# Editing a nanobody against a pit viper pyrin domain protein

The target is pyrin domain-containing protein 1 from Crotalinae, possibly a single domain of it. The binder is a 124-residue nanobody, numbered sequentially rather than by an antibody scheme. All structures and binding effects here are computed, and none are measured.

Target sequence: MSVSVRDYIGKVLRDLTDDEFRRFKANLRDYQVGPGYENIPRGQLQNADALTVSDLLISYYCEDYAMEVASAVLMASNCMPQAQMLLGR

Starting design: EVQLVESGGGLVQPGGSLRLSCAASGRSPEYTFLGWYRQAPGKGRELVAGITWDNGAIGYADSVKGRFTISRDNAKNTLYLQMNSLRPEDTAVYYCAFVRFERSDGPTYTYYYWGQGTLVTVSS

Computed backbone of the complex, before any changes:
Amino acid sequence: MSVSVRDYIGKVLRDLTDDEFRRFKANLRDYQVGPGYENIPRGQLQNADALTVSDLLISYYCEDYAMEVASAVLMASNCMPQAQMLLGR
Amino acid sequence: EVQLVESGGGLVQPGGSLRLSCAASGRSPEYTFLGWYRQAPGKGRELVAGITWDNGAIGYADSVKGRFTISRDNAKNTLYLQMNSLRPEDTAVYYCAFVRFERSDGPTYTYYYWGQGTLVTVSS
Repeated sequence: MSVSVRDYIGKVLRDLTDDEFRRFKANLRDYQVGPGYENIPRGQLQNADALTVSDLLISYYCEDYAMEVASAVLMASNCMPQAQMLLGR
Repeated sequence: EVQLVESGGGLVQPGGSLRLSCAASGRSPEYTFLGWYRQAPGKGRELVAGITWDNGAIGYADSVKGRFTISRDNAKNTLYLQMNSLRPEDTAVYYCAFVRFERSDGPTYTYYYWGQGTLVTVSS
């Protein structure tokens, strides 16, 4: 059974250590998103867990762009195994 | 359809350098992600360097960070991997991948275009 984009992003983000997840959220806050999109506010990311961050990604960027943003931010956070997991879906 | 051709592999001594190229032919520049993967004998395929299509965000695996540099030439539709300070553990077949997300009547799918691979051997 295929896992939703939201659940898959959440699963991948839960694979990060606490330090990696903090770095991921910081890089997501500052990621240069494309035209017509806005960055997720720092206040919404500060205490968000993996599933909440996945929800925010989908809410702000929809499924297709959320996958791209999450993959790019994982790469920028030096979380390449997790980036590879997300890209392999 | 897109065809990818890698080149630049070969035999090199430890500490040496190689530059890999991946030329894409055909149409469809609507990629999401471009990357270099490698596969050592008996191991799985590992993403070692990647660059996003839209804004050029770059990432590296810890094992190659500081030694490898990914870049692209939009005019030539070519992806590069500059490999410096090569080590025996870098020995692998290197593959370029151009990746796009494709939406059909359901969840988004990841679609890969792969090259045939180029062998890099690092040996004394």

At the start, the binder's CDR1 and CDR2 loops lie against target helices: Phe33 meets the target's Met75 and Leu87, Thr52 meets its Ala72, and Asp54 sits near its Glu68. From CDR3, Phe101 covers the target's Met67, Glu68 and Leu87, while Thr110 and Tyr112 hydrogen-bond to the Leu87 backbone. Framework residues Tyr37, Arg45 and Leu47 gather around target Gln84. This design is the first running best.

## Design 1

Problem: How would binding shift if the binder took on Gly50Val and Thr52Leu?

Solution: It would likely weaken sharply. In CDR2, Gly50 grazes target Met75 and Met80, and Thr52 rests on target Ala72. The edited binder cannot be placed reliably. Both edits add bulk, so crowding is plausible.

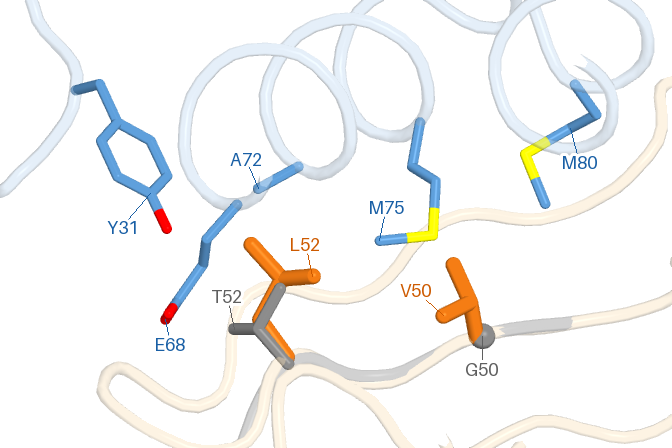
Gly50Val and Thr52Leu overlaid on the earlier pose near target Ala72, Met75 and Met80, with old side chains gray, new ones orange and target residues blue. Only one of the repeated predictions is pictured each time, with dashes for its possible hydrogen bonds; the discussion ignores those that don't recur across predictions.

## Design 2

Problem: Asn55Leu with Gly59Ala: keep or toss?

Solution: Toss; predicted binding is far worse, with no dependable pose. Leucine cannot reproduce Asn55's hydrogen bonds to target Tyr31 and the Gln32 backbone. Alanine adds a methyl where Gly59 skims target Met75 and Met80. Either CDR2 edit could be responsible.

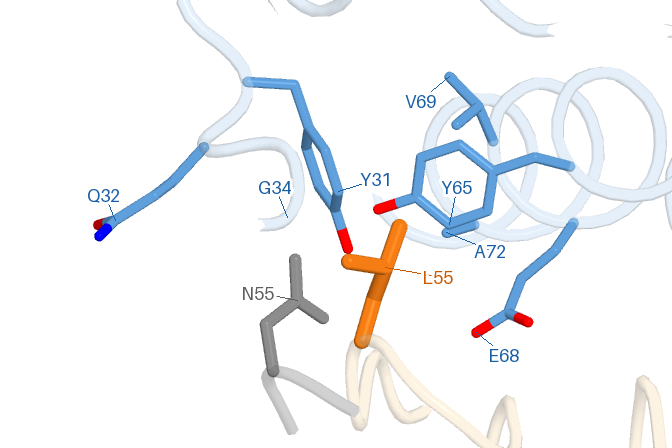
Asn55Leu near target Tyr31, Gln32 and Tyr65.

## Design 3

Problem: Is there any binding benefit from Gly59Ser and Tyr112His?

Solution: None; they are a large predicted liability, and the pose is uncertain. Serine brings a hydroxyl toward the target's methionines. Histidine may be too short to copy Tyr112, which lies against target Leu87 and Gly88 and hydrogen-bonds to their backbone.

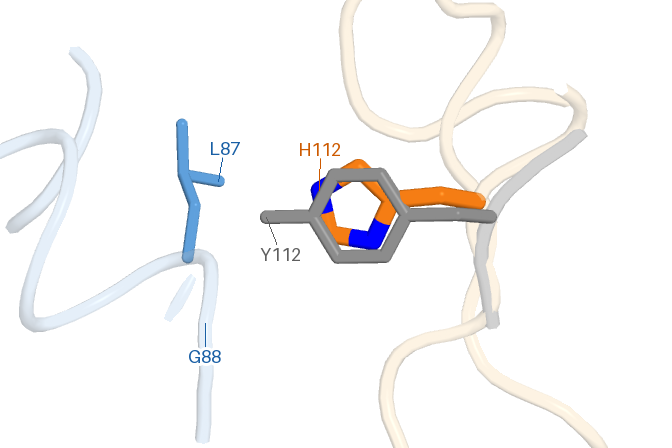
Tyr112His overlaid on the earlier pose beside target Leu87 and Gly88.

## Design 4

Problem: How would binding change with Leu34Lys and Asp54Arg?

Solution: It would probably strengthen greatly, and this becomes the running best. Asp54 holds a negative charge near target Glu68. Arginine removes that repulsion, lies against target Tyr65 and forms a backbone hydrogen bond with Glu68. The binder's Thr52 and Trp53 also gain hydrogen bonds to Glu68, while its Thr32 and Phe101 lose touch with it. CDR1 position 34 has no lasting target contact before or after, so Arg54 is the likelier cause, though it is not tested alone.

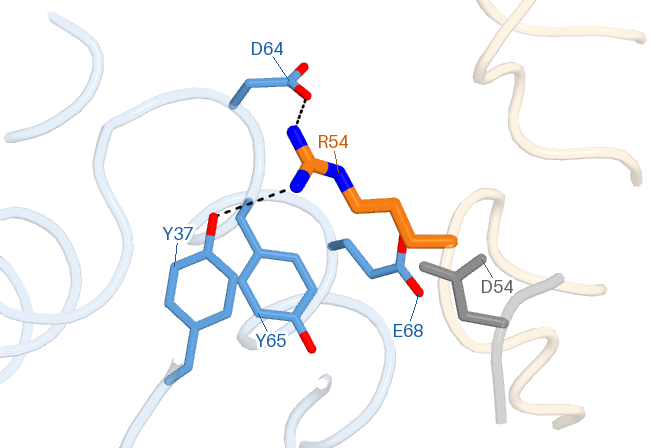
Asp54Arg near target Asp64, Tyr65 and Glu68.

## Design 5

Problem: Thr52Lys with Ala57Arg: keep or toss?

Solution: Toss; modelled binding falls steeply, and no clear pose emerges. Thr52 now hydrogen-bonds to target Glu68 and fits against Ala72, while Ala57 brushes target Tyr31, Ala72 and Met75. Positive charge might seem to suit Glu68, but these long side chains may not fit.

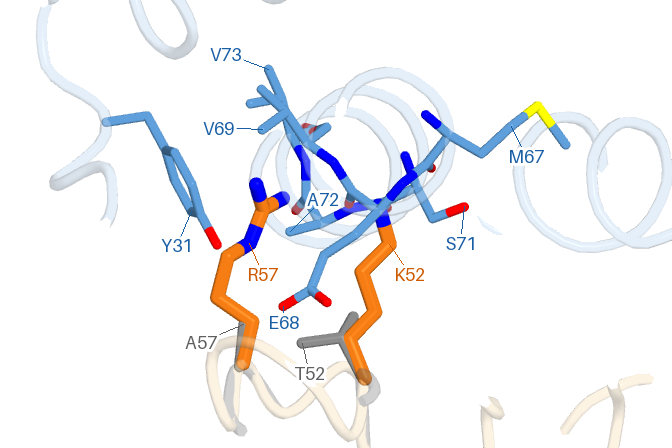
Thr52Lys and Ala57Arg overlaid on the earlier pose near target Tyr31, Glu68 and Ala72.

## Design 6

Problem: Does binding gain from Thr52Asn and Gly56Ser?

Solution: No, it is predicted to be far worse, with no reliable placement. Asparagine stays polar but lacks the branched shape threonine sets against target Glu68 and Ala72. Gly56 only skirts Glu68, so its value may lie in letting CDR2 turn tightly.

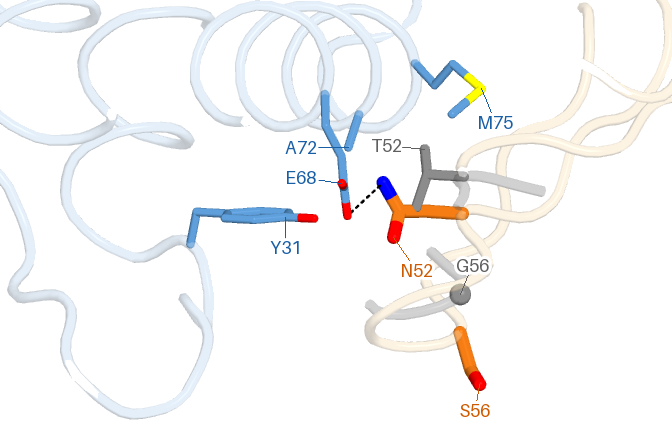
Thr52Asn and Gly56Ser near target Tyr31, Glu68 and Ala72.

## Design 7

Problem: How would binding respond to Thr52Arg and Pro107Val?

Solution: It would likely weaken greatly, and the pose is unresolved. Arginine probably overfills threonine's place against target Glu68 and Ala72. Valine also replaces a rigid CDR3 proline resting on target Ser2, so the blame cannot be assigned.

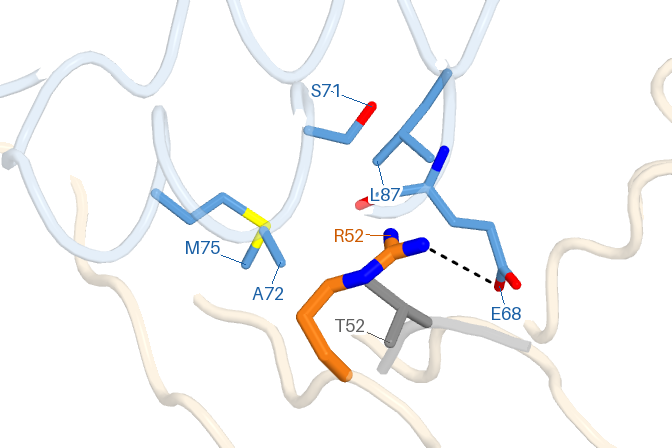
Thr52Arg near target Glu68, Ser71 and Ala72.

## Design 8

Problem: Arg54Gly with Thr108Ala: keep or toss?

Solution: Toss; predicted binding worsens. Glycine retains the backbone hydrogen bond with target Glu68 but loses arginine's contact with Tyr65. In CDR3, alanine hardly reaches target Val5, which threonine lies against. Both edits remove contact surface, the likely cost.

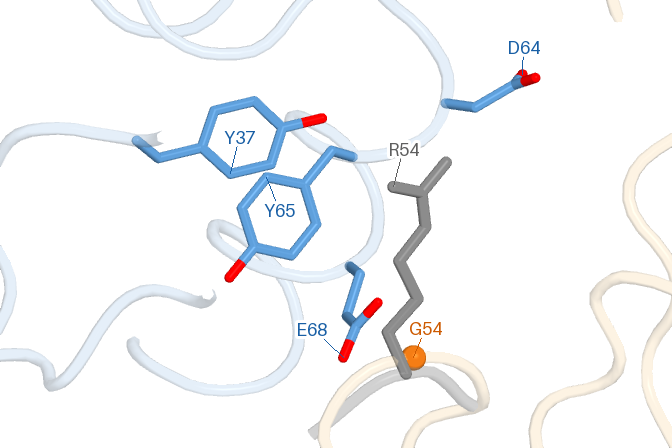
Arg54Gly near target Tyr65 and Glu68.

## Design 9

Problem: Is there any benefit from Asn55Asp and Ala57Val?

Solution: Yes, a predicted benefit, making this the running best. Val57 settles against target Tyr31 and Ala72, which alanine only brushes. Asp55 keeps the hydrogen bonds asparagine now makes to target Tyr31 and Tyr65, but loses the one to the Gln32 backbone and brings negative charge near Glu68. Better hydrophobic filling may outweigh that repulsion, though the edits are not separated.

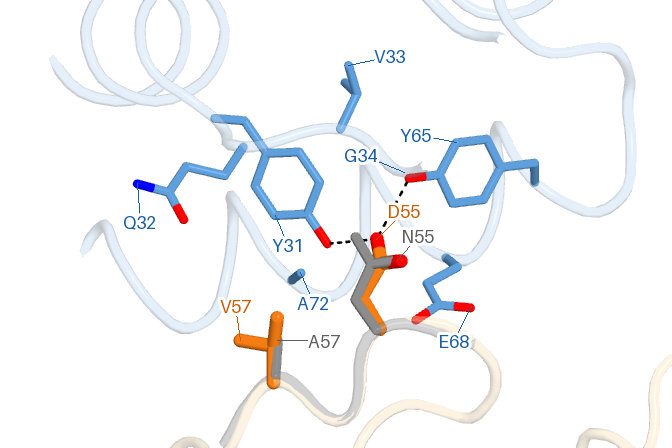
Asn55Asp and Ala57Val near target Tyr31, Tyr65, Glu68 and Ala72.

## Design 10

Problem: What would Thr52Phe and Tyr109Glu do to binding?

Solution: They would probably weaken it greatly. Phe52 reaches target Ser71, Ala72, Met75 and Leu87, but gives up threonine's hydrogen bond to Glu68. The binder's Arg54 gains a salt bridge to Glu68 yet loses its backbone bond there and its contacts with target Tyr37 and Tyr65. Position 109 stays clear of the target. The ring seems to displace CDR2.

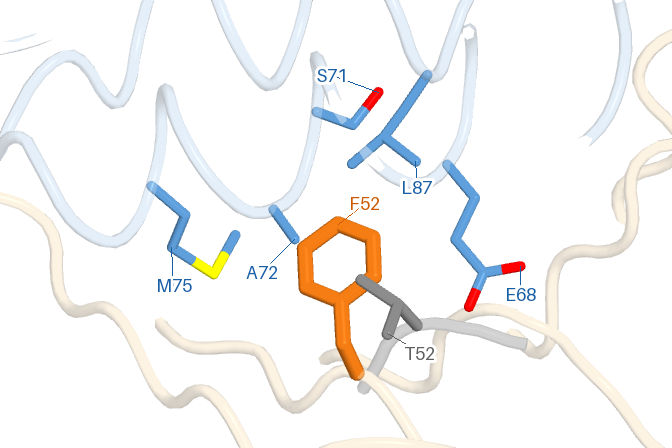
Thr52Phe near target Ser71, Ala72, Met75 and Leu87.

## Design 11

Problem: Asp55Trp with Val99Ala: keep or toss?

Solution: Toss; computed binding is much worse. Trp55 reaches target Gly34 and Pro35 and still bonds to Tyr65, but loses the Tyr31 hydrogen bond. Its neighbour Arg54 comes away from target Tyr37 and Tyr65, suggesting excess bulk. In CDR3, Ala99 loses valine's faint contact with target Leu87.

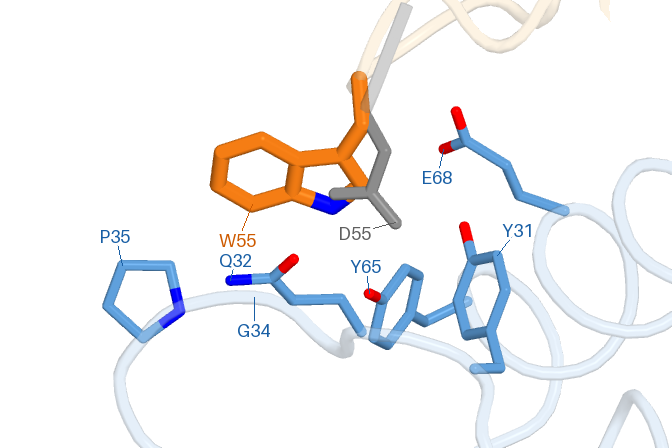
Asp55Trp near target Tyr31, Gly34, Pro35 and Tyr65.

## Design 12

Problem: Do Phe33Met and Gly56Arg help binding?

Solution: No, they are a large predicted liability, leaving no trustworthy pose. Methionine is hydrophobic but lacks the flat ring that covers target Met75 and Leu87. Arginine may strain the CDR2 turn at Gly56.

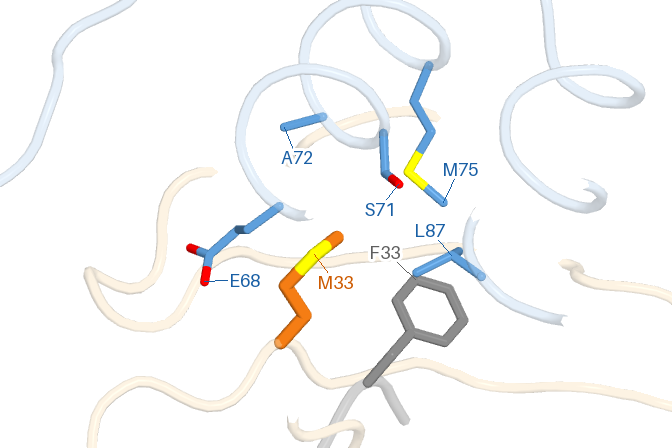
Phe33Met near target Met75 and Leu87.

## Design 13

Problem: How would binding shift with Phe101Val and Arg103His?

Solution: It would likely weaken sharply. Phe101 covers target Met67 and Leu87, whereas valine meets only Asp64. His103 lies against target Glu63, which arginine merely grazes. Uncovering the hydrophobic patch is the more probable cause.

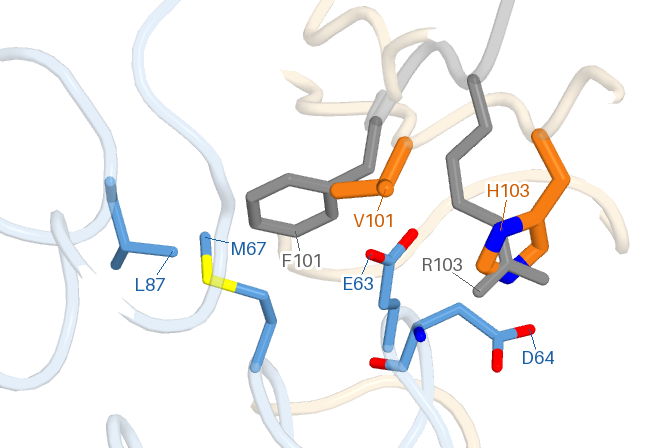
Phe101Val and Arg103His near target Glu63, Asp64, Met67 and Leu87.

## Design 14

Problem: Phe33Gln with Thr52His: keep or toss?

Solution: Toss; predicted binding drops a long way. Gln33 still meets target Met75 and Leu87, but a polar amide suits them poorly. His52 touches target Ala72 and Met75 and abandons Glu68. The binder shifts, and Arg54 and Asp55 lose hydrogen bonds to the target, which new contacts elsewhere apparently cannot offset.

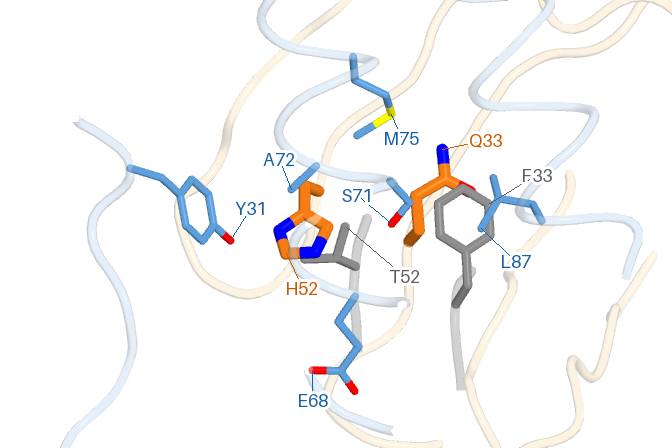
Phe33Gln and Thr52His near target Glu68, Ala72, Met75 and Leu87.

## Design 15

Problem: Is there any gain from Phe33Val and Ile58Leu?

Solution: None; modelled binding is far worse. Val33 keeps target Leu87 but loses Met75, and Leu58 loses isoleucine's light contact with that methionine. The binder's Tyr112 also drops its bond to the Leu87 backbone. Valine is probably too small to stand in for the ring.

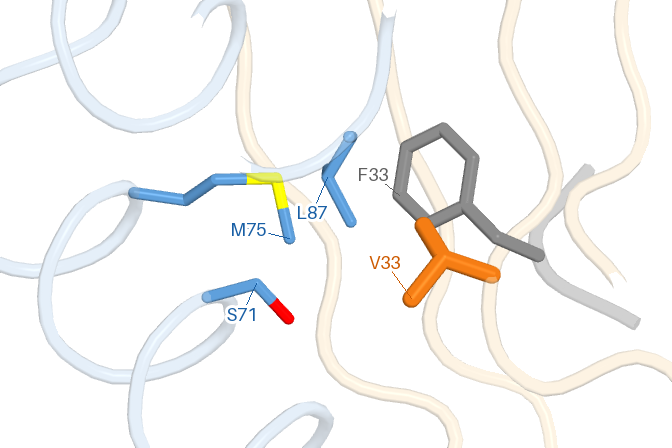
Phe33Val near target Ser71, Met75 and Leu87.

## Design 16

Problem: How would binding change with Gly50Asn and Gly56Asn?

Solution: It would probably weaken greatly, with no credible pose. These glycines only skim target Met75 and Glu68, respectively. Their light contacts explain little, but CDR2 may need the clearance or backbone freedom they give.

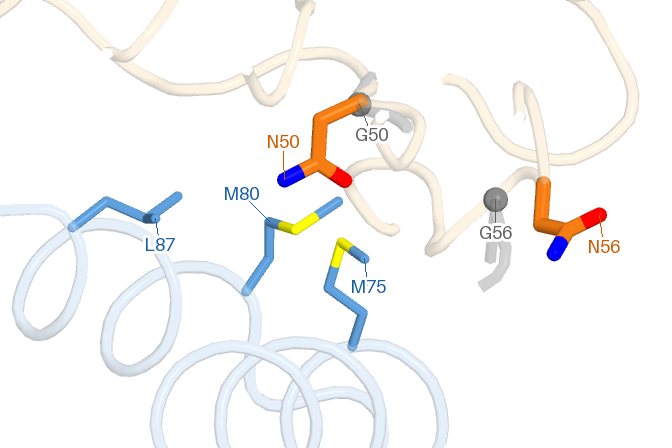
Gly50Asn and Gly56Asn overlaid on the earlier pose, with target Met75, Met80 and Leu87.

## Design 17

Problem: Gly59Ala with Arg103Leu: keep or toss?

Solution: Toss; predicted binding is far worse. Ala59 presses against target Met75 and Met80, and Leu103 leaves the acidic Glu63 and Asp64 for target Val5. Meanwhile, the binder's Phe33 loses Met75, and its Tyr37 and Arg45 lose Gln84. Even a methyl at 59 may wedge the surfaces apart, though the lost positive charge could matter too.

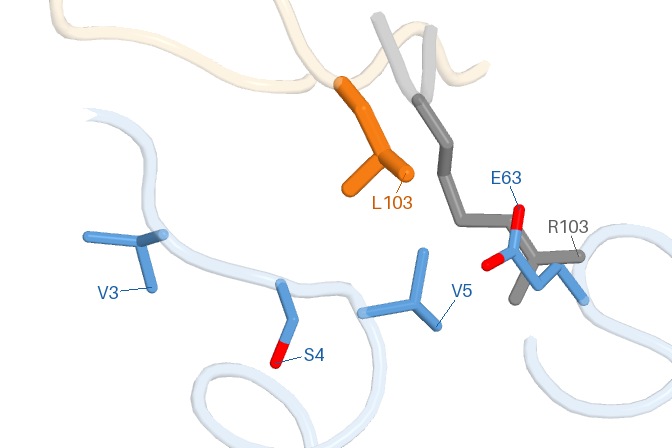
Arg103Leu near target Val5 and Glu63, with the old binder overlaid on the new pose.

## Design 18

Problem: Is there any benefit from Gly106Pro and Pro107Ala?

Solution: Yes, predicted binding improves, and the edits join the running best. Pro106 rests on target Met1, where glycine has no lasting contact. Ala107 brushes target Met1 and Tyr8 in place of proline's light touch on Ser2. The binder's Thr108 gains a backbone hydrogen bond with Tyr8 and its Tyr109 reaches Ser4, although its Tyr37 leaves Gln84. Moving the proline may shape CDR3 to fit the target's N-terminus.

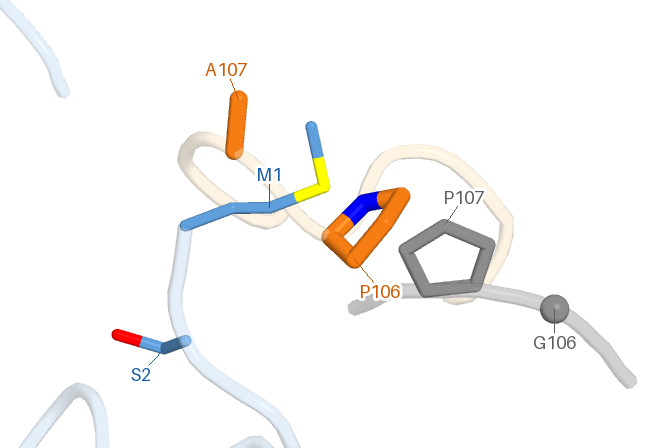
Gly106Pro and Pro107Ala near target Met1 and Ser2, with the old binder overlaid on the new pose.

## Design 19

Problem: How would binding shift with Tyr31Asp and Gly59Lys?

Solution: It would likely weaken sharply, and the binder finds no dependable position. Its CDR1 Tyr31 grazes target Glu68, which aspartate could repel. Lysine puts bulk and charge beside target Met75 and Met80, where glycine may be all that fits.

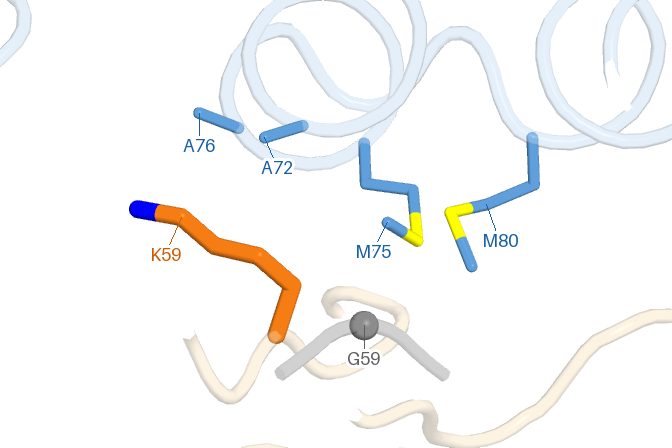
Gly59Lys near target Ala72, Met75 and Met80.

## What this target wants

The overall best is design 18, carrying Leu34Lys, Asp54Arg, Asn55Asp, Ala57Val, Gly106Pro and Pro107Ala. It is predicted to bind far better than the start, with a confidently modelled interface.

Final design: EVQLVESGGGLVQPGGSLRLSCAASGRSPEYTFKGWYRQAPGKGRELVAGITWRDGVIGYADSVKGRFTISRDNAKNTLYLQMNSLRPEDTAVYYCAFVRFERSDPATYTYYYWGQGTLVTVSS

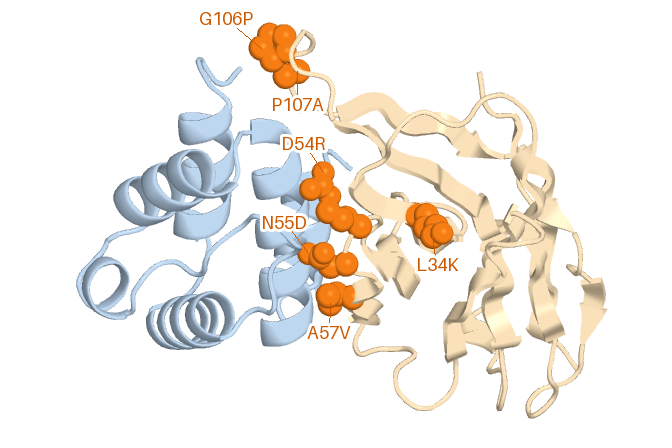
The final complex, with the target pale blue, the binder pale orange and side chains that differ from the start as orange spheres.

Every edit comes paired with another, so single-position preferences are inferences.

The predictions favor aromatic cover for the target's Met67, Met75 and Leu87, supplied by the binder's Phe33 and Phe101. The binder's Thr110 and Tyr112 hydrogen-bond to the Leu87 backbone, and its framework Arg45 and Leu47 hold target Gln84.

Around the target's Tyr31, Tyr65, Glu68 and Ala72, they favor a closely fitted CDR2: threonine at 52, arginine at 54, a small hydrogen-bonding side chain at 55 and a compact hydrophobic one at 57. In CDR3, they favor keeping Arg103 by the target's acidic Glu63, with Pro106 and Ala107 at its N-terminus.

The predictions argue against an acid at binder position 54, large side chains at 55 or 57, and replacing either phenylalanine. Every design that replaces Thr52, Gly50, Gly56 or Gly59 is predicted to bind far worse, so a lightly touching glycine should not be mistaken for spare room.